The target is prefoldin subunit alpha from a Candidatus Woesearchaeota archaeon.

Target sequence: MSQKEEQKSKIIEFQVLNQKVQQLQEHLQSINNNIQELQILRNSLDELENIKENQDILIPLGQGIFVKGIIKNNNELITNVGLNIMVEKDVKETKDMVKVNILNLSKMLERTEEEMNRNIEELQKLQKEITEKEKQ

Starting minibinder sequence: NPMQMMQAINAMLALRKLYKKAKTEEERQKVLAQMREVATVVEKLLEAAEGDPFVDKELQAENKEKLAEVRETIANA

Co-folded model of the target and the binder:
Amino acid sequence: MSQKEEQKSKIIEFQVLNQKVQQLQEHLQSINNNIQELQILRNSLDELENIKENQDILIPLGQGIFVKGIIKNNNELITNVGLNIMVEKDVKETKDMVKVNILNLSKMLERTEEEMNRNIEELQKLQKEITEKEKQ
Amino acid sequence: NPMQMMQAINAMLALRKLYKKAKTEEERQKVLAQMREVATVVEKLLEAAEGDPFVDKELQAENKEKLAEVRETIANA
């Protein structure tokens, strides 16, 4: 294999690895967004537990238009547990599910960050090799 | 996609819990059908990830174990 072909192969390897780092960065952003949404949900569940039976609420229809509603039972929730599968859960079960999901997402975040750092280190190594061969 | 995998695993495990709580045969059969469908989705996601060198192998093995447990529940139904 000629030096010119060897240099092209390393440049292609760098491009492939760079695409992987970009993909991991997109995964990190998605994971963080989901964690934020779950934290907001956890706060809403806490507020729901404080709503009294038959308390008036405002249900948004959109464009600043609301209808009055009453929560008949603040302990019965219909929950999408994934893939649009709807199950009935009470507030405690839903809070437990949110805790587990935040924990799992935090583990995925840590694993994804570690993988990204390893790939960034490899990218830097490839960049040095490419740059050193260009000086020869 | 790791988010798709987590969502499918969560749905599969939630359906297994519903299957164990089901009070009527109609509810049990409905949940069982959903469990079979989601288990197929998980299996396809695991197969797609099998040859990817960038997939976390420990997480892949954990998810395979969870699928096997659900498949056993389906088989014993």

All structures and outcomes here are computed rather than measured, with each replacement judged by how a predicted interface responds to it.

## Variant 1

What does Phe54Asp + Leu59Trp do to the starting binder, the first template for replacements?

Prediction: Modelled binding is about the same, so the template stays. In the binder's loop, Asp54 adds a salt bridge to the existing contact with target Lys20, but sits near the like-charged target Glu115. Attraction and repulsion may cancel. In helix 3, Trp59 meets target Met108, whereas leucine only grazes target Arg111.

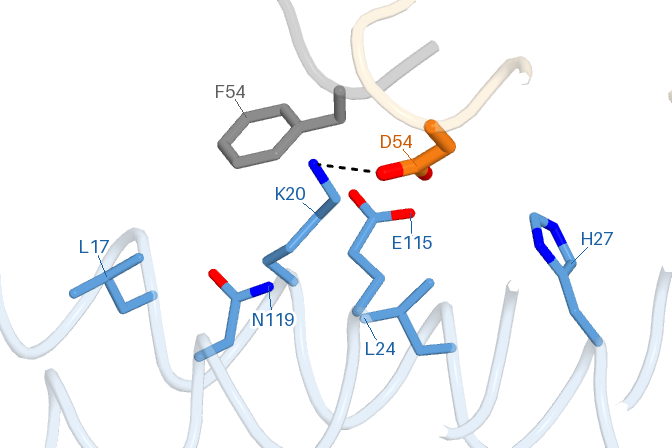
Phe54Asp near target Lys20 and Glu115, with the old side chain gray, the new one orange and target residues blue. These views use one predicted model apiece and draw its polar contacts as dashes; only those that persist from model to model count as bonds in the text.

## Variant 2

How does Phe54Leu + Thr73Ile compare with the template?

Prediction: The two come out about level, and nothing is kept. The binder shifts, and position 54 trades target Lys20 for Leu24, Thr112 and Glu115. Binder Lys21 loses its salt bridge to target Glu93, possibly offsetting the new packing. Position 73 makes no lasting contact in either form.

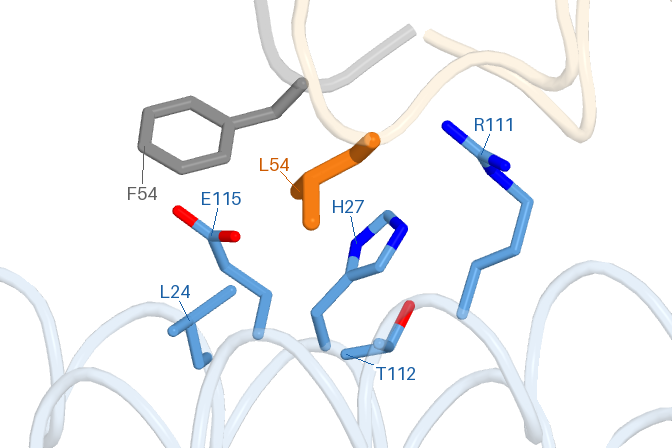
Phe54Leu near target Leu24, Thr112 and Glu115, with the old binder laid onto the new pose.

## Variant 3

What follows from Pro2Val + Asn10Phe + Leu59Asp?

Prediction: This variant is predicted to bind worse and cannot be reliably placed on the target. In the template's helix 1, Pro2 rests against target His27 and Met108, and Asn10 hydrogen-bonds to target Asn101. Phenylalanine cannot make that bond, although any of the replacements could be responsible.

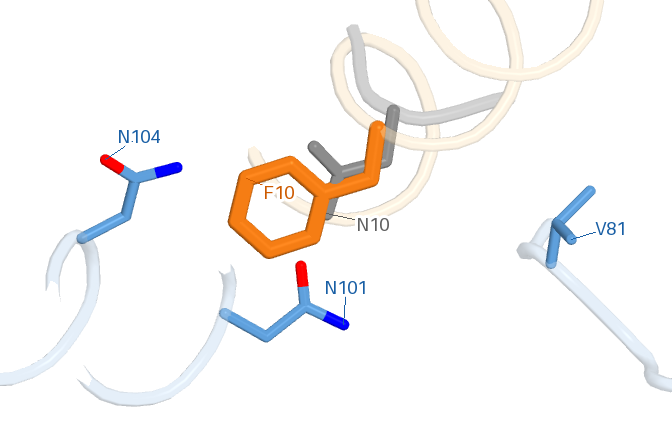
Asn10Phe with target Val81, Asn101 and Asn104.

## Variant 4

How does Ala8Ile fare on its own?

Prediction: It is a poorer predicted binder, with an uncertain placement. Binder Ala8, in helix 1, only brushes Leu83 in a target loop. A larger hydrophobic group might seem a natural partner for leucine, but there is probably too little room for branched isoleucine.

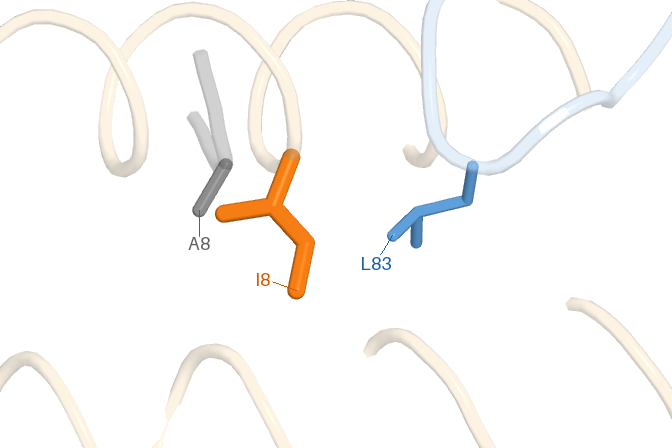
Ala8Ile beside target Leu83.

## Variant 5

What is the effect of Met3Phe + Gln7Asp + Glu58His?

Prediction: The variant is predicted to bind better and becomes the template. In helix 1, Phe3 keeps methionine's contacts with target Asn34 and Leu105 and extends to Ser30 and Ile31. Where Gln7 only skims the surface, Asp7 meets target Gly82 and hydrogen-bonds to the Leu83 backbone. Position 58 stays clear of the target. Both the broader packing and the new bond may contribute.

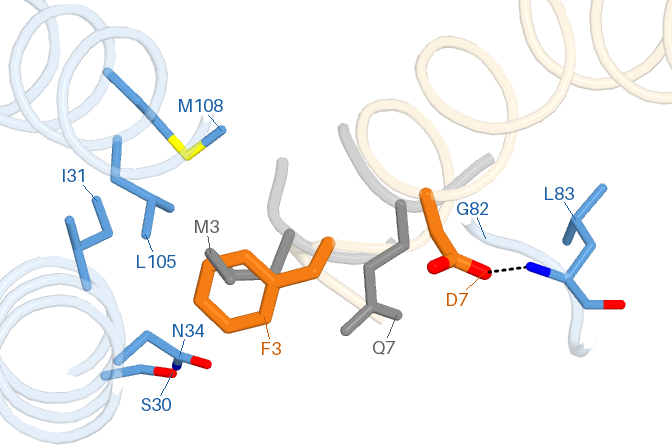
Met3Phe and Gln7Asp with target Ser30, Ile31, Asn34, Gly82, Leu83 and Leu105.

## Variant 6

Where does Ala8Phe + Phe54Asp stand against this template?

Prediction: It comes out far behind in the prediction, with no dependable binding arrangement. In the template, Ala8 lies against target Leu83 and Phe54 against target Lys20. Since Asp54 is tolerated in variant 1 and Ile8 alone is unfavorable, crowding at position 8 is the likelier cause.

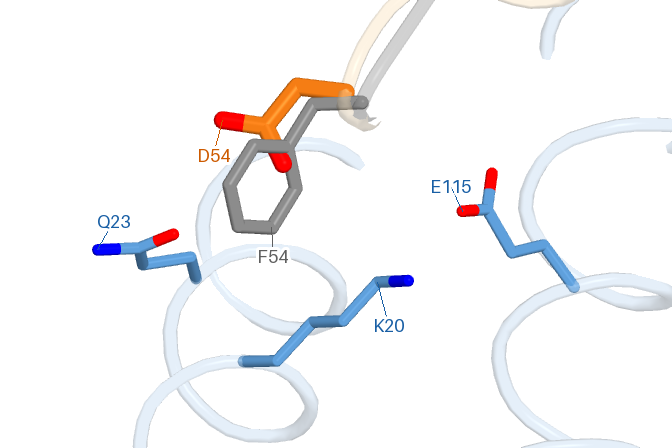
Phe54Asp near target Lys20, Gln23 and Glu115, with the variant laid onto the earlier design's pose.

## Variant 7

What happens with Phe3Ile?

Prediction: The result is a better predicted binder, and Ile3 is carried forward. It retains the ring's contacts with target Ile31 and Asn34 but gives up Ser30 and Leu105. A compact hydrophobic side chain may fit more easily, though the contacts alone do not explain the gain.

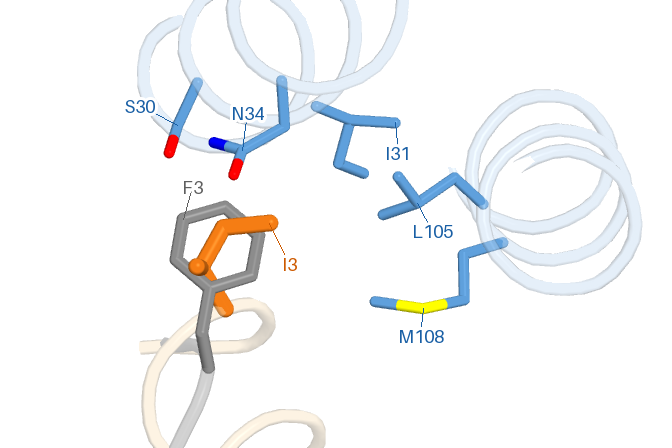
Phe3Ile among target Ser30, Ile31, Asn34 and Leu105.

## Variant 8

Does Asp7Gln + Phe54Asp change the picture?

Prediction: Expected binding hardly moves, and the template stands. Gln7 loses the hydrogen bond to the backbone of target Leu83, which suggests that this bond is dispensable. Binder Asp54 again pairs with target Lys20 while lying close to the negative Glu115.

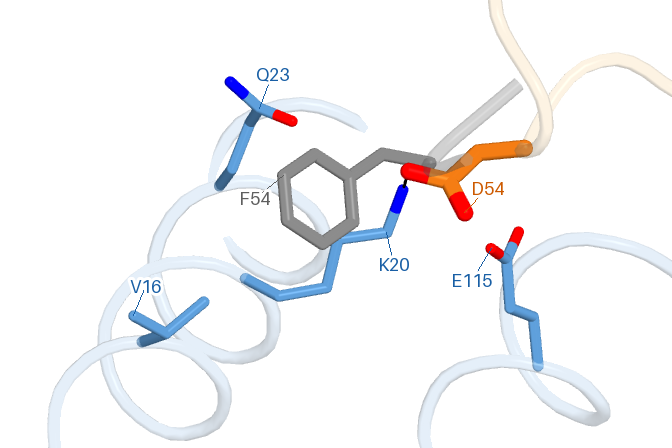
Phe54Asp with target Lys20, Gln23 and Glu115.

## Variant 9

How does the binder respond to Ile3Arg + Asn10Gln + Glu62Asp?

Prediction: It is predicted to bind far worse, and its position on the target is unresolved. Arginine puts a charge where Ile3 meets the hydrophobic target Ile31, and the longer Gln10 may disturb the hydrogen bond to target Asn101. Binder Glu62 lies outside the interface, but the effects cannot be separated.

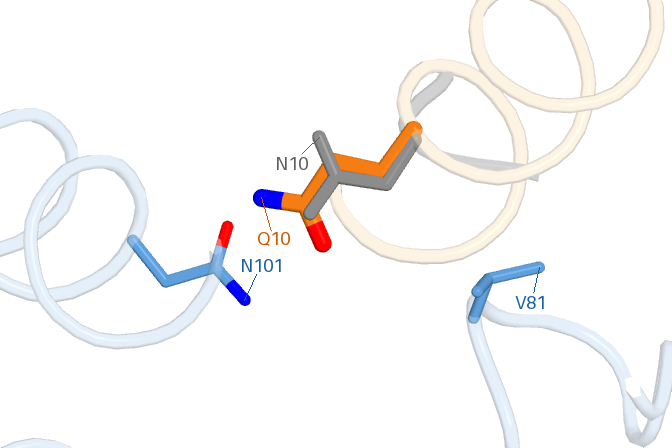
Asn10Gln near target Val81 and Asn101, with the variant laid onto the earlier design's pose.

## Variant 10

What comes of Pro2Asn + Asn63Leu?

Prediction: This pair comes out ahead in the prediction and joins the template. Asn2 loses proline's contact with target Ile31 but keeps His27 and Met108, and adds a hydrogen bond to His27 that may help. Leu63, like the asparagine it replaces, has no steady target partner, though it could stabilize helix 3. Binder Gln34 and Val38 also gain contact with target Ile85, and binder His58 with target Arg111.

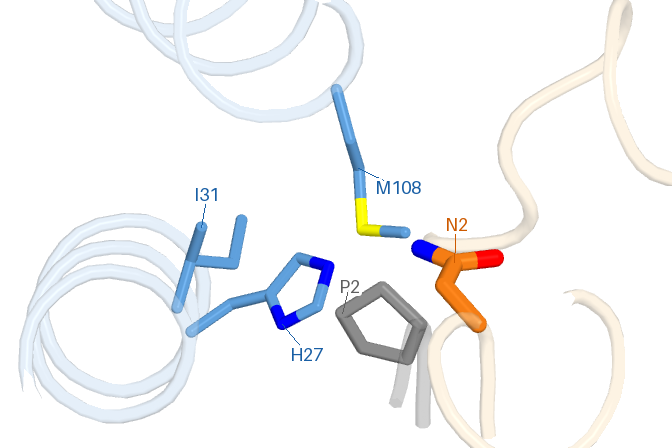
Pro2Asn with target His27, Ile31 and Met108.

## Variant 11

What does Ala8Tyr do?

Prediction: It makes a far poorer predicted binder. Despite its size, tyrosine only grazes target Leu83, against which alanine sits snugly. Binder Asn2 also loses target His27, and binder Ala11 loses target Gly82, as though the ring displaces helix 1.

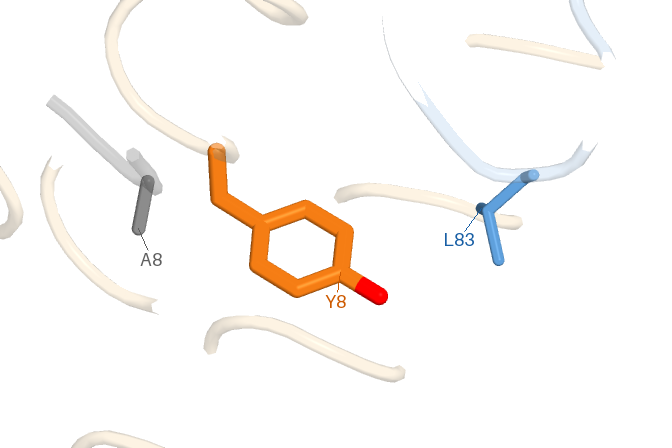
Ala8Tyr beside target Leu83.

## Variant 12

How does Ile3Leu compare?

Prediction: Computed binding is essentially unchanged, so Ile3 stays. In this template, either isomer rests on target Met108, and they appear interchangeable. Binder Asp7 regains its hydrogen bond to the backbone of target Leu83, without evident benefit.

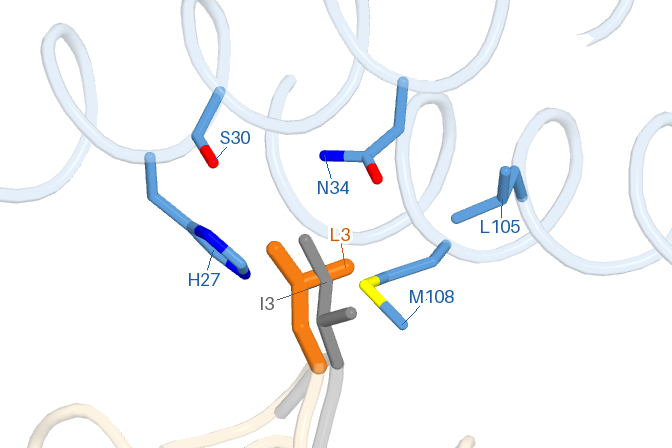
Ile3Leu near target Asn34, Leu105 and Met108.

## Variant 13

What is the outcome of Leu18Ala + Gln34Asn?

Prediction: The variant is predicted to bind far worse. Shortening Leu18 in helix 1 removes a faint contact with target Val87, while Asn34 in the binder's helix 2 still meets target Ile85. Such small changes do not explain the drop; leucine may also support the binder's own fold.

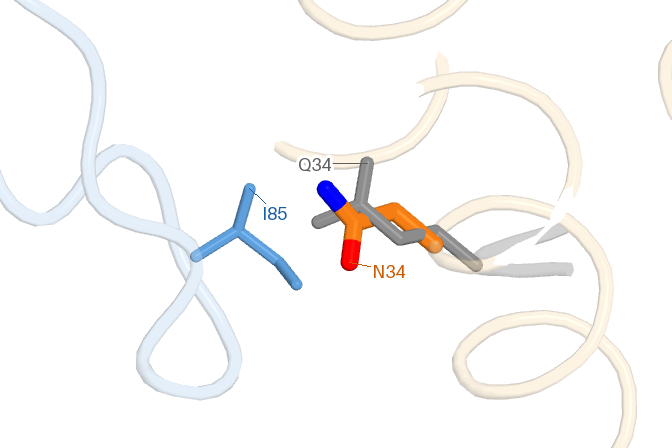
Gln34Asn beside target Ile85.

## Variant 14

How does Met12Gln + Phe54Leu fare?

Prediction: It is a better predicted binder and becomes the template. Leu54 keeps phenylalanine's contact with target Gln23 and exchanges Lys20 for Leu24, plausibly a closer hydrophobic match. Neither residue at position 12 steadily touches the target. Still, Leu54 is not tested alone, and variant 2 contains it without a gain.

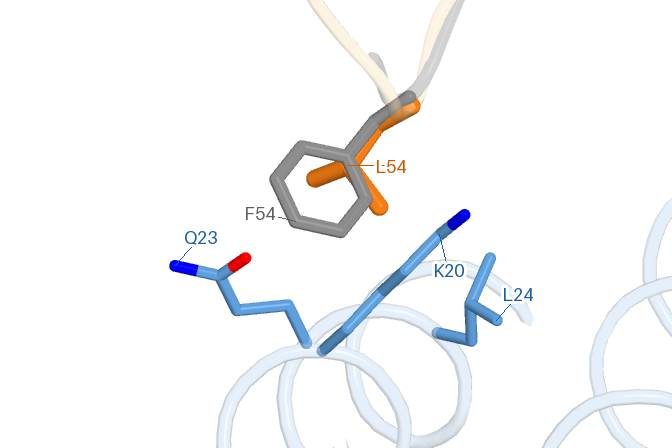
Phe54Leu with target Lys20, Gln23 and Leu24.

## Variant 15

What results from Ile3Lys + Leu15Phe + His58Lys?

Prediction: The variant comes out far behind in the prediction, and no trustworthy complex emerges. The template's Ile3, Leu15 and His58 meet target Met108, Ile85 and Arg111, respectively. A charge against methionine, a bulky ring against isoleucine, or repulsion between lysine and arginine could each be at fault.

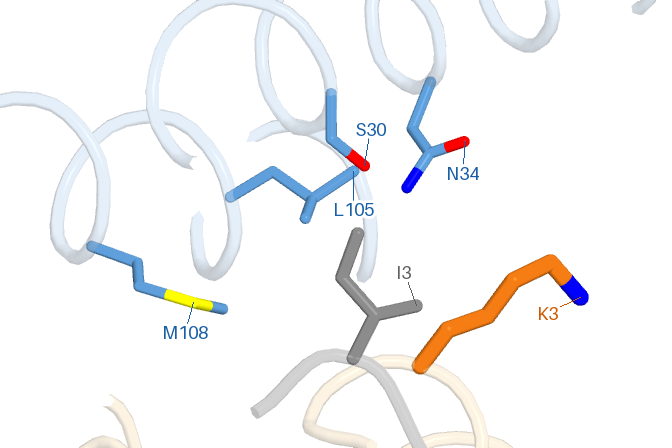
Ile3Lys near target Asn34, Leu105 and Met108.

## Variant 16

Where does Asn2Phe + Leu54Asp land?

Prediction: It is a far poorer predicted binder. Phe2 spreads over target Ser30, Ile31, Leu105 and Met108 but forfeits the hydrogen bond to His27. Asp54 swaps packing against target Gln23 and Leu24 for a salt bridge to Lys20, and binder Ile3 leaves target Met108. The new contacts apparently cannot make up for those lost.

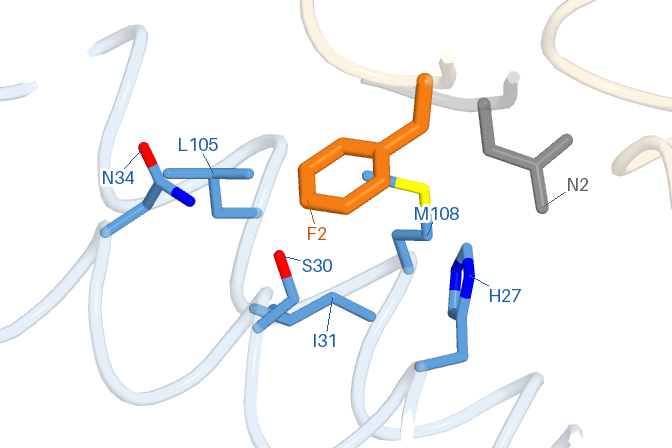
Asn2Phe among target His27, Ser30, Ile31, Leu105 and Met108.

## Variant 17

What is the effect of Val38Ile + Asp56Thr?

Prediction: With these replacements, the design is predicted to bind far worse. In helix 2, Ile38 touches target Leu83 and Ile85 just as valine does. In the loop, neutral Thr56 loses aspartate's salt bridge to target Arg111, while binder Met6 loses target Asn104 and Met108. The missing charge pair is a likely cause, though extra bulk at position 38 may contribute.

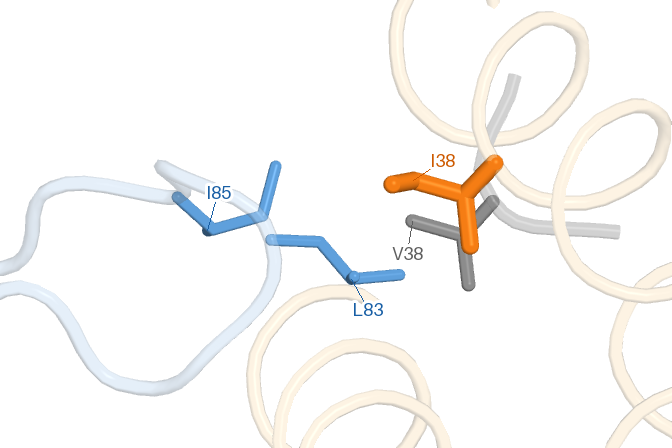
Val38Ile with target Leu83 and Ile85.

## Variant 18

How does Val38Ala + Leu54Phe compare with the template?

Prediction: It comes out behind in the prediction. Ala38 scarcely reaches target Leu83 and loses Ile85, as does binder Gln34. Phe54 returns to target Lys20 at the expense of Leu24. Reduced hydrophobic packing at either site could account for the result.

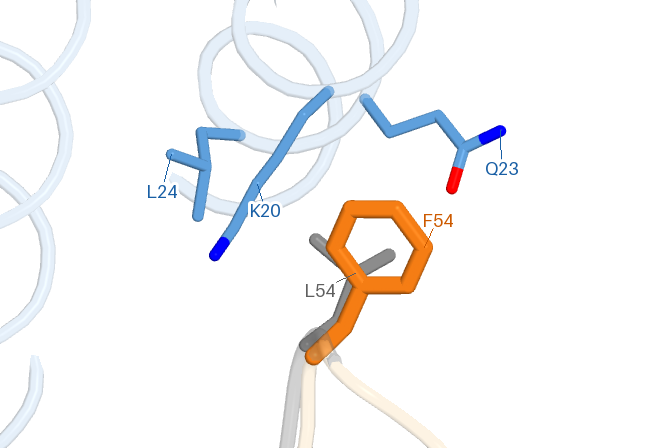
Leu54Phe with target Lys20, Gln23 and Leu24.

## What the predictions favor

The best design is variant 14, which is predicted to bind far better than the start and has a confidently modelled interface. It carries Pro2Asn + Met3Ile + Gln7Asp + Met12Gln + Phe54Leu + Glu58His + Asn63Leu.

Final sequence: NNIQMMDAINAQLALRKLYKKAKTEEERQKVLAQMREVATVVEKLLEAAEGDPLVDKHLQAELKEKLAEVRETIANA

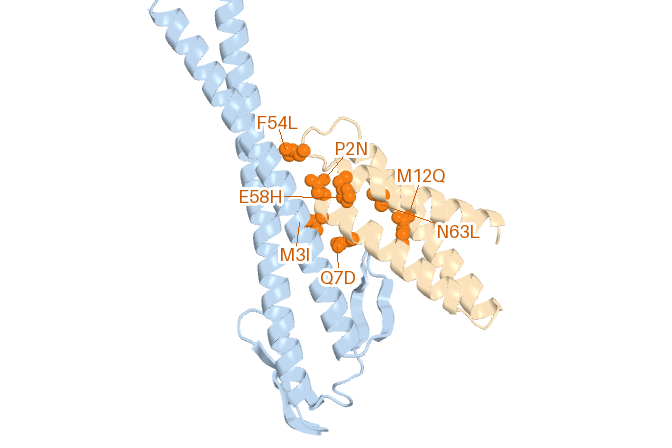
The final complex, with the target pale blue, the binder pale orange and side chains that differ from the start as orange spheres.

Against the target's helices, the predictions favor hydrophobic packing flanked by polar partners. Isoleucine or leucine suits binder position 3, which joins Met6 and Leu59 around target Met108. Binder Asn2 and Asn10 hydrogen-bond to target His27 and Asn101, respectively. In the binder's loop, Leu54 meets target Leu24, and Asp56 pairs with target Arg111.

Along target Val81 to Ile85, the favored surface is small and nonpolar at binder Ala8, Ala11 and Ala14, with medium aliphatic side chains at Leu15, Val38 and Val41.

The clearest thing to avoid is bulk at binder position 8. The predictions also disfavor designs with a positive charge at position 3, an aromatic ring at 2, or a replacement of Asn10, Leu15, Leu18, Gln34, Val38 or Asp56, though these cautions rest on variants with several changes at once.